An antibody Fv against a Streptococcus anginosus plasmid replication protein

The starting design is an antibody Fv that rests all three heavy-chain CDRs and two light-chain CDRs on a largely acidic face of the Streptococcus anginosus plasmid replication protein, or possibly one domain of it. All structures and binding changes here are computed predictions, not experimental observations.

Target sequence: MKKRIINKRFLFEQQLKPKFWDWSVQDKQLLDDWETNKDKIFRLIFDRVRTLVEEDEFVEFAIVVHDRDISYGAKLVEPHVHGYIDFPKKFDLSKVASVLGVERERIETPKSKGGRAYTRINALAYLIHAKDKDKYQYPASDVETFDTLDYEAFINQNKEDLEKYAAKKNVRNQMKV

Starting design: VH: QVQLVQSGAEVKKPGSSVKVSCKASGGTSSTFVISWVRQAPGQGLEWMGWIRTSSGLTNYAQKFQGRVIITADESSNTAYMELNSLKSEDTAVYYCAKYVLIIDEDDDDEPTVAIGIWGQGTMVTVSS VL: DIVLTQTPLSLPVSLGDQASISCRSSQSVVDKYGDNALHWYLQKPGQSPKLLIYKASNRASGVPDRFSGSGSGTDFTLKISRVEAEDLGVYFCSQRTQYLRSTFGAGTKLELK

Backbone model:
Amino acid sequence: MKKRIINKRFLFEQQLKPKFWDWSVQDKQLLDDWETNKDKIFRLIFDRVRTLVEEDEFVEFAIVVHDRDISYGAKLVEPHVHGYIDFPKKFDLSKVASVLGVERERIETPKSKGGRAYTRINALAYLIHAKDKDKYQYPASDVETFDTLDYEAFINQNKEDLEKYAAKKNVRNQMKV
Amino acid sequence: QVQLVQSGAEVKKPGSSVKVSCKASGGTSSTFVISWVRQAPGQGLEWMGWIRTSSGLTNYAQKFQGRVIITADESSNTAYMELNSLKSEDTAVYYCAKYVLIIDEDDDDEPTVAIGIWGQGTMVTVSS
Amino acid sequence: DIVLTQTPLSLPVSLGDQASISCRSSQSVVDKYGDNALHWYLQKPGQSPKLLIYKASNRASGVPDRFSGSGSGTDFTLKISRVEAEDLGVYFCSQRTQYLRSTFGAGTKLELK
Repeated sequence: MKKRIINKRFLFEQQLKPKFWDWSVQDKQLLDDWETNKDKIFRLIFDRVRTLVEEDEFVEFAIVVHDRDISYGAKLVEPHVHGYIDFPKKFDLSKVASVLGVERERIETPKSKGGRAYTRINALAYLIHAKDKDKYQYPASDVETFDTLDYEAFINQNKEDLEKYAAKKNVRNQMKV
Repeated sequence: QVQLVQSGAEVKKPGSSVKVSCKASGGTSSTFVISWVRQAPGQGLEWMGWIRTSSGLTNYAQKFQGRVIITADESSNTAYMELNSLKSEDTAVYYCAKYVLIIDEDDDDEPTVAIGIWGQGTMVTVSS
Repeated sequence: DIVLTQTPLSLPVSLGDQASISCRSSQSVVDKYGDNALHWYLQKPGQSPKLLIYKASNRASGVPDRFSGSGSGTDFTLKISRVEAEDLGVYFCSQRTQYLRSTFGAGTKLELK
């Protein structure tokens, strides 16, 4: 039995191949040509997430395709999505997985680093690798949002905090045993 | 940053209708929740209704129920407010405004939703 | 709908004065999350309103600390500890508790004596 995890905020990732999504046959067809259907795929995922909340409620949602990641040995990683969800109330991780149509193992909760604001900033920055300079840096304009968040404005307004966080990470890495 | 740009000023006769547009641009978001608020000359703000552009769902203030129609065209990122059966008392600046999620920089509390980004306003004059 | 009553409607001041503006709601503005969904906006002449205070007491980004909000439930106050020329304009309270339905107070015009 998998451990029960309840949170408001979730990160997920999944490859852009039909077999990895528990969607209808019709919806899975969007993934056959994800480059053409990217906007429809993002919207479908957002619409599925919104089924958990009321029309007067807001879900903070951001999603991006990573198609330029390089693995150990300089090999291109398969194209996949990274998504960020912040619900107005708590949900079981298994429920979120069911709604997204992915396995639980593709979902995690962001780790806290001195309060909710840092957790949110860290989670959103993860979408473009802003805090991990060893990885390909995606432009903020690649991130799609719905309803509330302007991702480019968010990254720009939090530039100082992101730089401070990156400096703390480098010091910790140098001190590792 | 997203910006809301509204259509130009209009002069209308009593009994006619007006349709004001509100185009969202400059951000990464493809959907919005848009509120319409008017302000008669020298008066306060009066909320008219909202639309969630992704679903087309609307909610209207009681005063305007039956006279106001709020719509959206998702392909153009544009919301519209139509006010019918105009009277001289409908002379006002009409604003569109986007609901935003506001997060306290110094607080770990839940973010809140408020009307945060406003268009420039559209003057509608109803005269005999 | 919830009615917001602001007092005073006009508040003449000298620069450097303290200012205090009241907003009273016809019913509780505590939302389903337990927060006071009472916000304050400033509208300067010829401009759109701008958010000043959210959830009764929280300053929006870039708002100077001379602005403070207080209150809960039905009674709310906005204070300016030392009025500056840029603070002149009309202040509105607003609530958003019932299915995103919003209402506004009539406004308080902060103006020079």

Numbering is sequential along each chain, not by antibody convention. Heavy-chain CDR-H1 follows the target's E144–D147 loop. The target's E55–F58 loop is surrounded by heavy-chain R52 and hydrophobic residues from both chains, while CDR-H3 reaches target K8, R116 and R120.

The first mutant combines heavy-chain S29H and S54G with light-chain L100P. S29 touches target T145, F146 and D147, the S54 backbone hydrogen-bonds to target R43, and L100 lies against target D56 and F58. These changes are expected to hurt badly. No reliable binding arrangement emerges, so the cause is unclear, though glycine and proline can both alter loop shape.

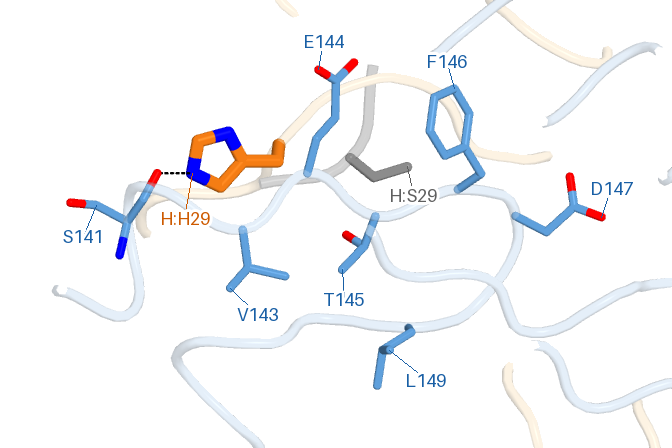
Heavy-chain S29H near target T145, F146 and D147, with the old side chain gray, the new one orange and target residues blue. Dashes in these pictures mark polar contacts in a single prediction; the description keeps to bonds found in a majority of the models.

Next come heavy-chain L57S and light-chain Y99K, whose original residues rest on target E55 and D56, respectively. This mutant outperforms the start in silico and becomes the running best. Both contacts persist, and heavy-chain W50 now settles against E55 and D56, although heavy-chain S30 loses its bond to target E144. A smaller serine may make room for W50, and lysine suits acidic surroundings, but neither change is tested alone.

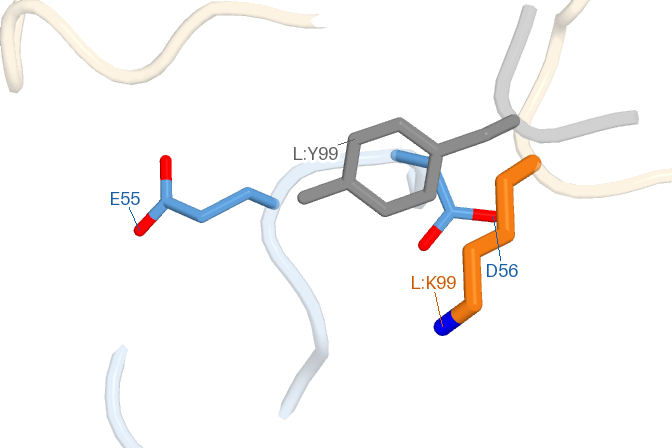
Light-chain Y99K beside target E55 and D56.

Heavy-chain T28K and L101I are then tried with light-chain K99Y. T28 bonds to target T145 and touches E152, L101 contacts target F58 and T148, and K99 meets target D56. In silico, the mutant falls far below the running best. K28 shifts to target S141 and E144, I101 trades F58 for E60, and the restored tyrosine still meets D56. Losing the T145 bond and F58 packing may contribute.

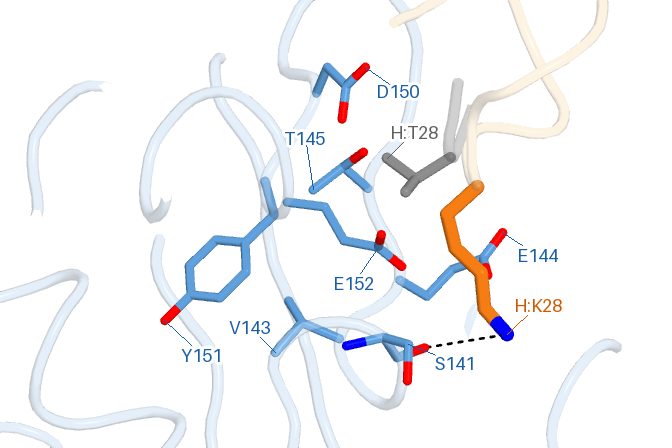
Heavy-chain T28K among target S141, E144, T145 and E152.

Another mutant carries heavy-chain S29R and D109Q. S29 sits against target F146 and bonds to the D147 backbone, while D109 has no lasting contact. The pair is expected to hurt. R29 touches target E144 instead, Q109 stays unengaged, and heavy-chain T31 loses hydrogen bonds to D147. Arginine may be too large for this closely fitted loop.

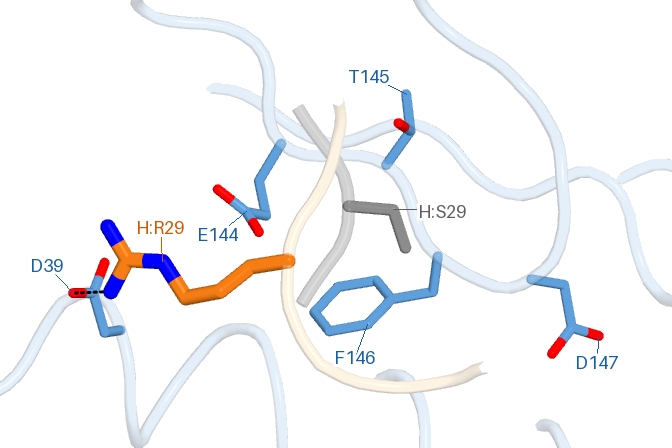
Heavy-chain S29R by target E144, F146 and D147.

Heavy-chain R52N and I103D replace an arginine that salt-bridges target E55 and D147 and an isoleucine resting on target R120. The mutant underperforms severely in silico, and no dependable placement is found. Asparagine lacks the reach and charge to link those acidic loops, a plausible cause, though I103D may contribute.

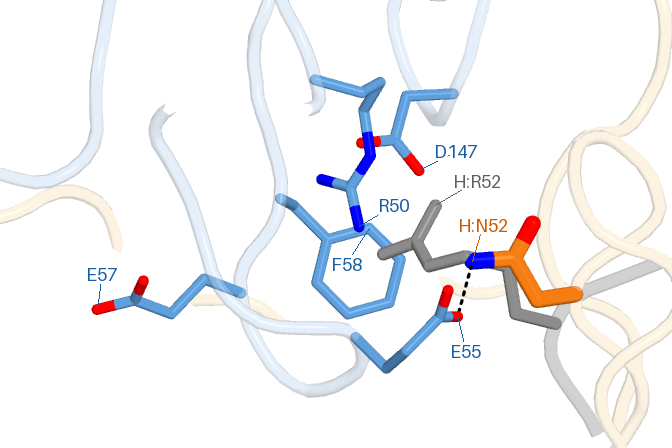
Heavy-chain R52N amid target R50, E55, E57 and D147.

With heavy-chain S29Y, I103L and D107T, the original contacts are target F146 and D147, R120, and G115, respectively. Together they are expected to hurt a great deal. The Fv shifts: Y29 has no stable partner, L103 keeps R120, and T107 only grazes the target. Heavy-chain T28 and T31 lose bonds to T145 and D147, again suggesting that bulk at position 29 displaces CDR-H1.

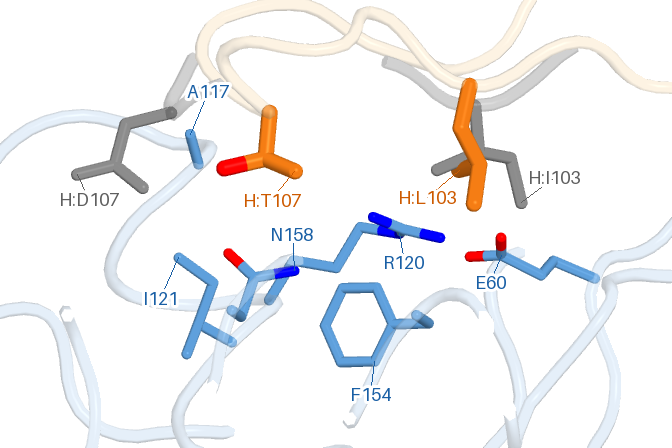
Heavy-chain D107T and I103L near target A117, R120 and I121, with the old binder laid onto the new pose.

Heavy-chain G27A, E105D and D106N alter lightly engaged sites: G27 brushes target D150, E105 brushes A117, and D106 has no regular partner. This combination underperforms in silico. D105 gains a salt bridge to target R120, but A27 loses contact, and heavy-chain T28 and T31 lose interactions with E152 and D147. Disturbing CDR-H1 may outweigh the new charge pair.

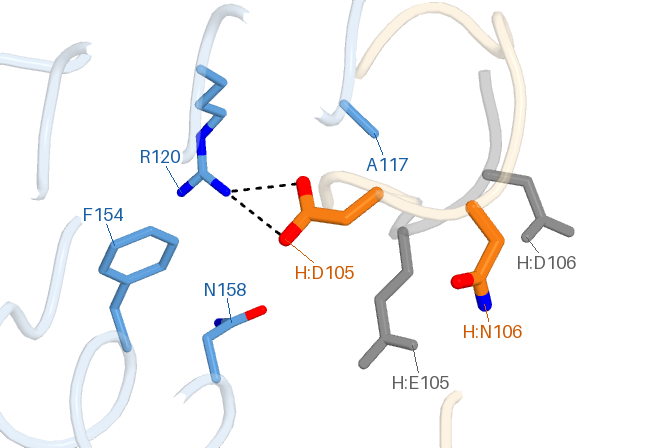
Heavy-chain E105D and D106N near target A117 and R120.

Now take heavy-chain T28D and S55D with light-chain Y33W. T28 bonds to target T145, S55 to target E55, and Y33 to target E57 while also touching P88. The changes are expected to hurt heavily, and the model cannot settle on a complex. Both aspartates would approach acidic target residues, and tryptophan lacks tyrosine's hydroxyl, so any could be responsible.

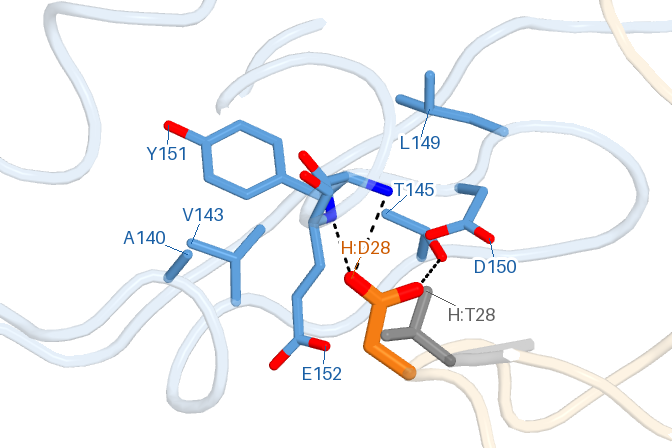
Heavy-chain T28D beside target T145, D150 and E152.

Heavy-chain S54D and D106R change the serine whose backbone bonds to target R43 and an aspartate without steady contacts. The result underperforms by a wide margin in silico. D54 retains that bond but sits near the like-charged target D47, and R106 finds no partner. Heavy-chain T28 and S29 also lose their hold on target T145–D147, perhaps because repulsion nudges the loops.

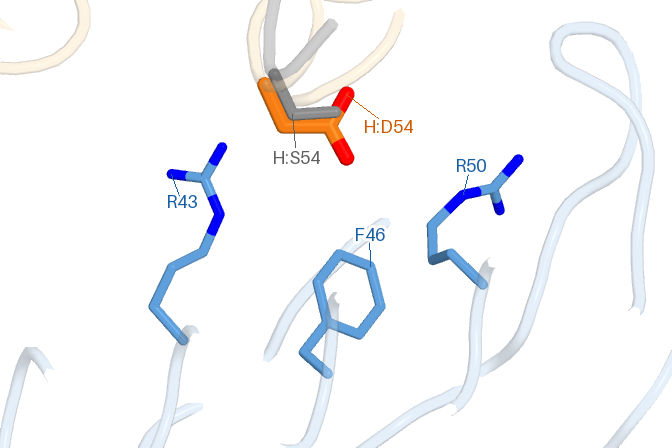
Heavy-chain S54D facing target R43, F46 and R50.

Heavy-chain S54L is paired with light-chain Y33I, again changing the partners of target R43 and of E57 and P88. Expect these to hurt considerably. L54 keeps the backbone bond and adds packing with target R43 and F46, but I33 disengages, and light-chain K32 loses its salt bridge to E57. Abandoning E57 may cost more than the leucine supplies.

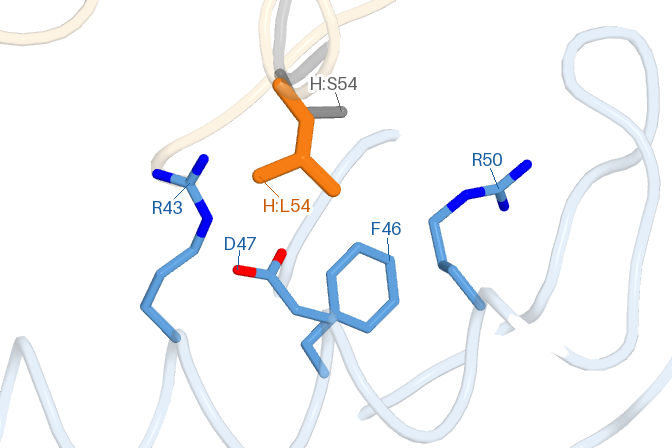
Heavy-chain S54L next to target R43, F46 and D47.

Heavy-chain S55M and Y99E replace a hydrogen-bond partner of target E55 and a ring lying against target F58. This mutant greatly underperforms in silico, with no trustworthy complex to inspect. Methionine cannot replace the serine hydroxyl, and glutamate would put charge against a hydrophobic ring, so both are suspects.

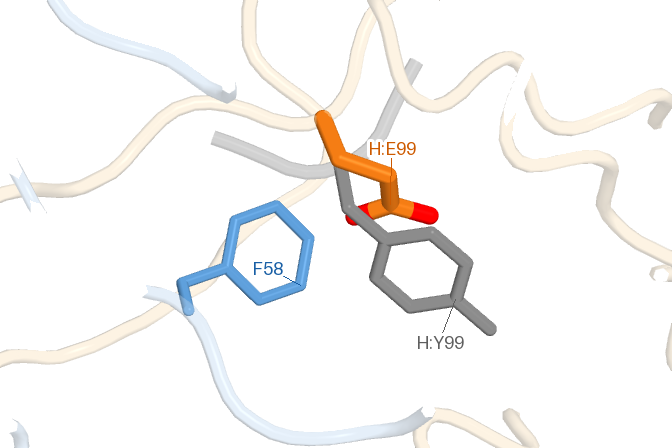
Heavy-chain Y99E beside target F58.

Heavy-chain T31F comes with light-chain Y33I and K99N. T31 hydrogen-bonds to target D147, Y33 contacts target E57 and P88, and K99 touches target D56. The set is expected to hurt. F31 nestles among target R43, F46, R50 and F146, but its D147 bonds disappear, as do those of heavy-chain S29 and K98. I33 again disengages, while N99 keeps D56. The added packing apparently cannot repay the lost polar contacts.

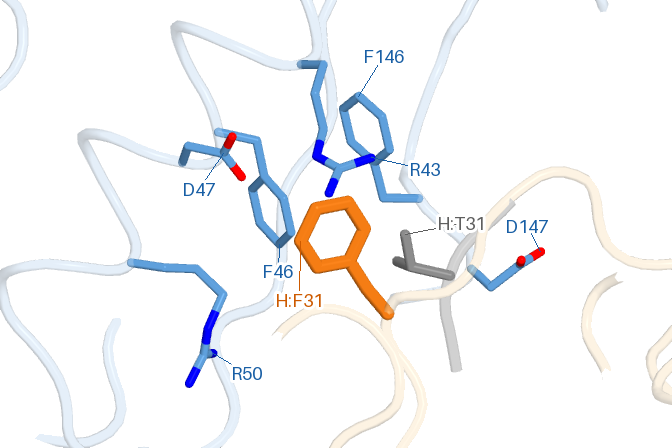
Heavy-chain T31F among target R43, F46, R50, F146 and D147.

In heavy-chain G27V, D104Y and P111V, the glycine and proline originally skim target D150 and K8, and the aspartate has no consistent contact. The mutant underperforms in silico. None of the replacements engages, and heavy-chain T28 and S29 lose contacts with target E152, F146 and D147. As with alanine, a side chain at position 27 may distort CDR-H1.

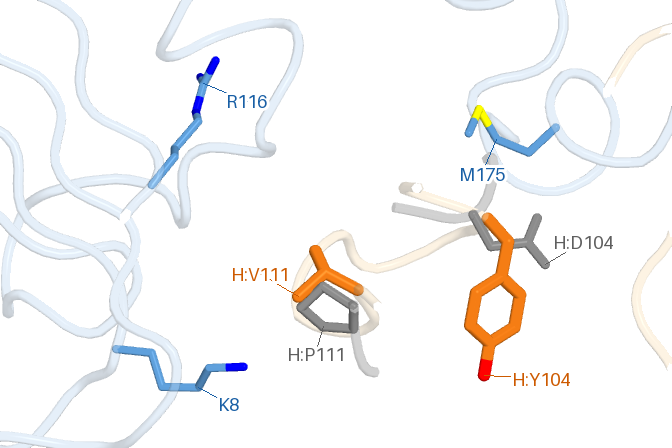
Heavy-chain P111V and D104Y near target K8 and R116.

Heavy-chain F32Y, I103V and P111R change residues that lightly touch target D147, rest on R120 and skim K8, respectively. This mutant outperforms the running best in silico and replaces it. Y32 and V103 keep similar contacts. R111 salt-bridges target D86, bonds to the backbones of F58, D86 and F87, and lies against P88, while heavy-chain D108 gains a salt bridge to target R9. Arginine's reach and hydrogen-bond donors offer a likely explanation, although its effect is not isolated.

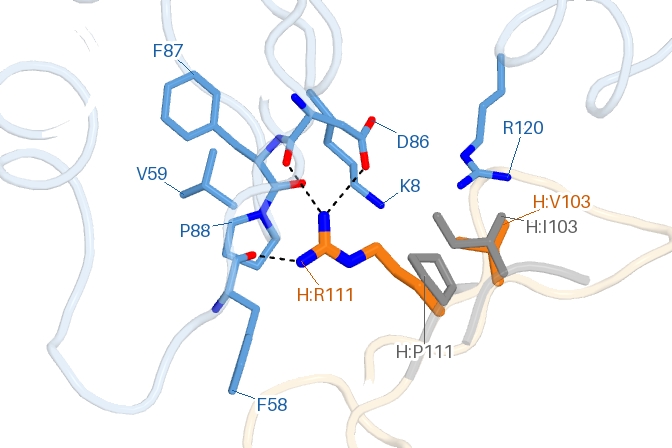
Heavy-chain P111R and I103V with target F58, D86, F87, P88 and R120.

The best design overall carries heavy-chain F32Y, L57S, I103V and P111R plus light-chain Y99K. It far outperforms the start in silico, with a confidently predicted interface.

Final design: VH: QVQLVQSGAEVKKPGSSVKVSCKASGGTSSTYVISWVRQAPGQGLEWMGWIRTSSGSTNYAQKFQGRVIITADESSNTAYMELNSLKSEDTAVYYCAKYVLIVDEDDDDERTVAIGIWGQGTMVTVSS VL: DIVLTQTPLSLPVSLGDQASISCRSSQSVVDKYGDNALHWYLQKPGQSPKLLIYKASNRASGVPDRFSGSGSGTDFTLKISRVEAEDLGVYFCSQRTQKLRSTFGAGTKLELK

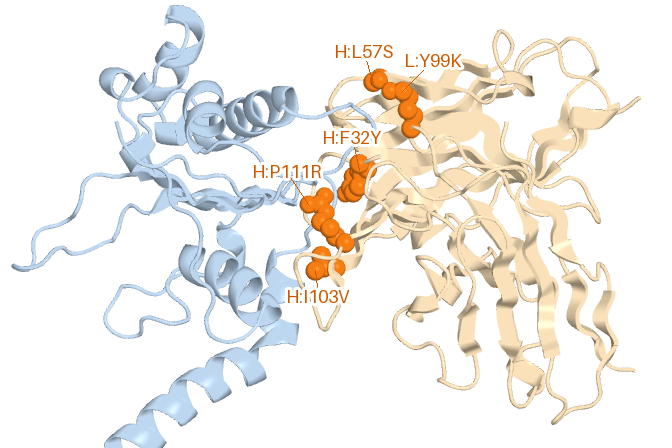
The whole final complex, with the target pale blue, the binder pale orange and side chains that differ from the start as orange spheres.

For this target, the predictions favor small polar residues at heavy-chain 28, 29 and 31 along target T145–D147, with glycine at 27 and serines at 54 and 55. They favor positive side chains facing the acidic patches: heavy-chain R52 at E55 and D147, heavy-chain R111 at D86, and light-chain K32 and K99 around D56 and E57, with light-chain Y33 also bonding to E57. Target F58 suits a hydrophobic cover from heavy-chain V33, Y99 and V113 and light-chain L100, while acidic heavy-chain D107 and D108 complement target R116 and R9. Since every mutant combines changes, individual preferences remain inferences, but the predictions argue against bulk in the closely fitted part of CDR-H1, new acids beside the target's own, and trading established hydrogen bonds for extra packing.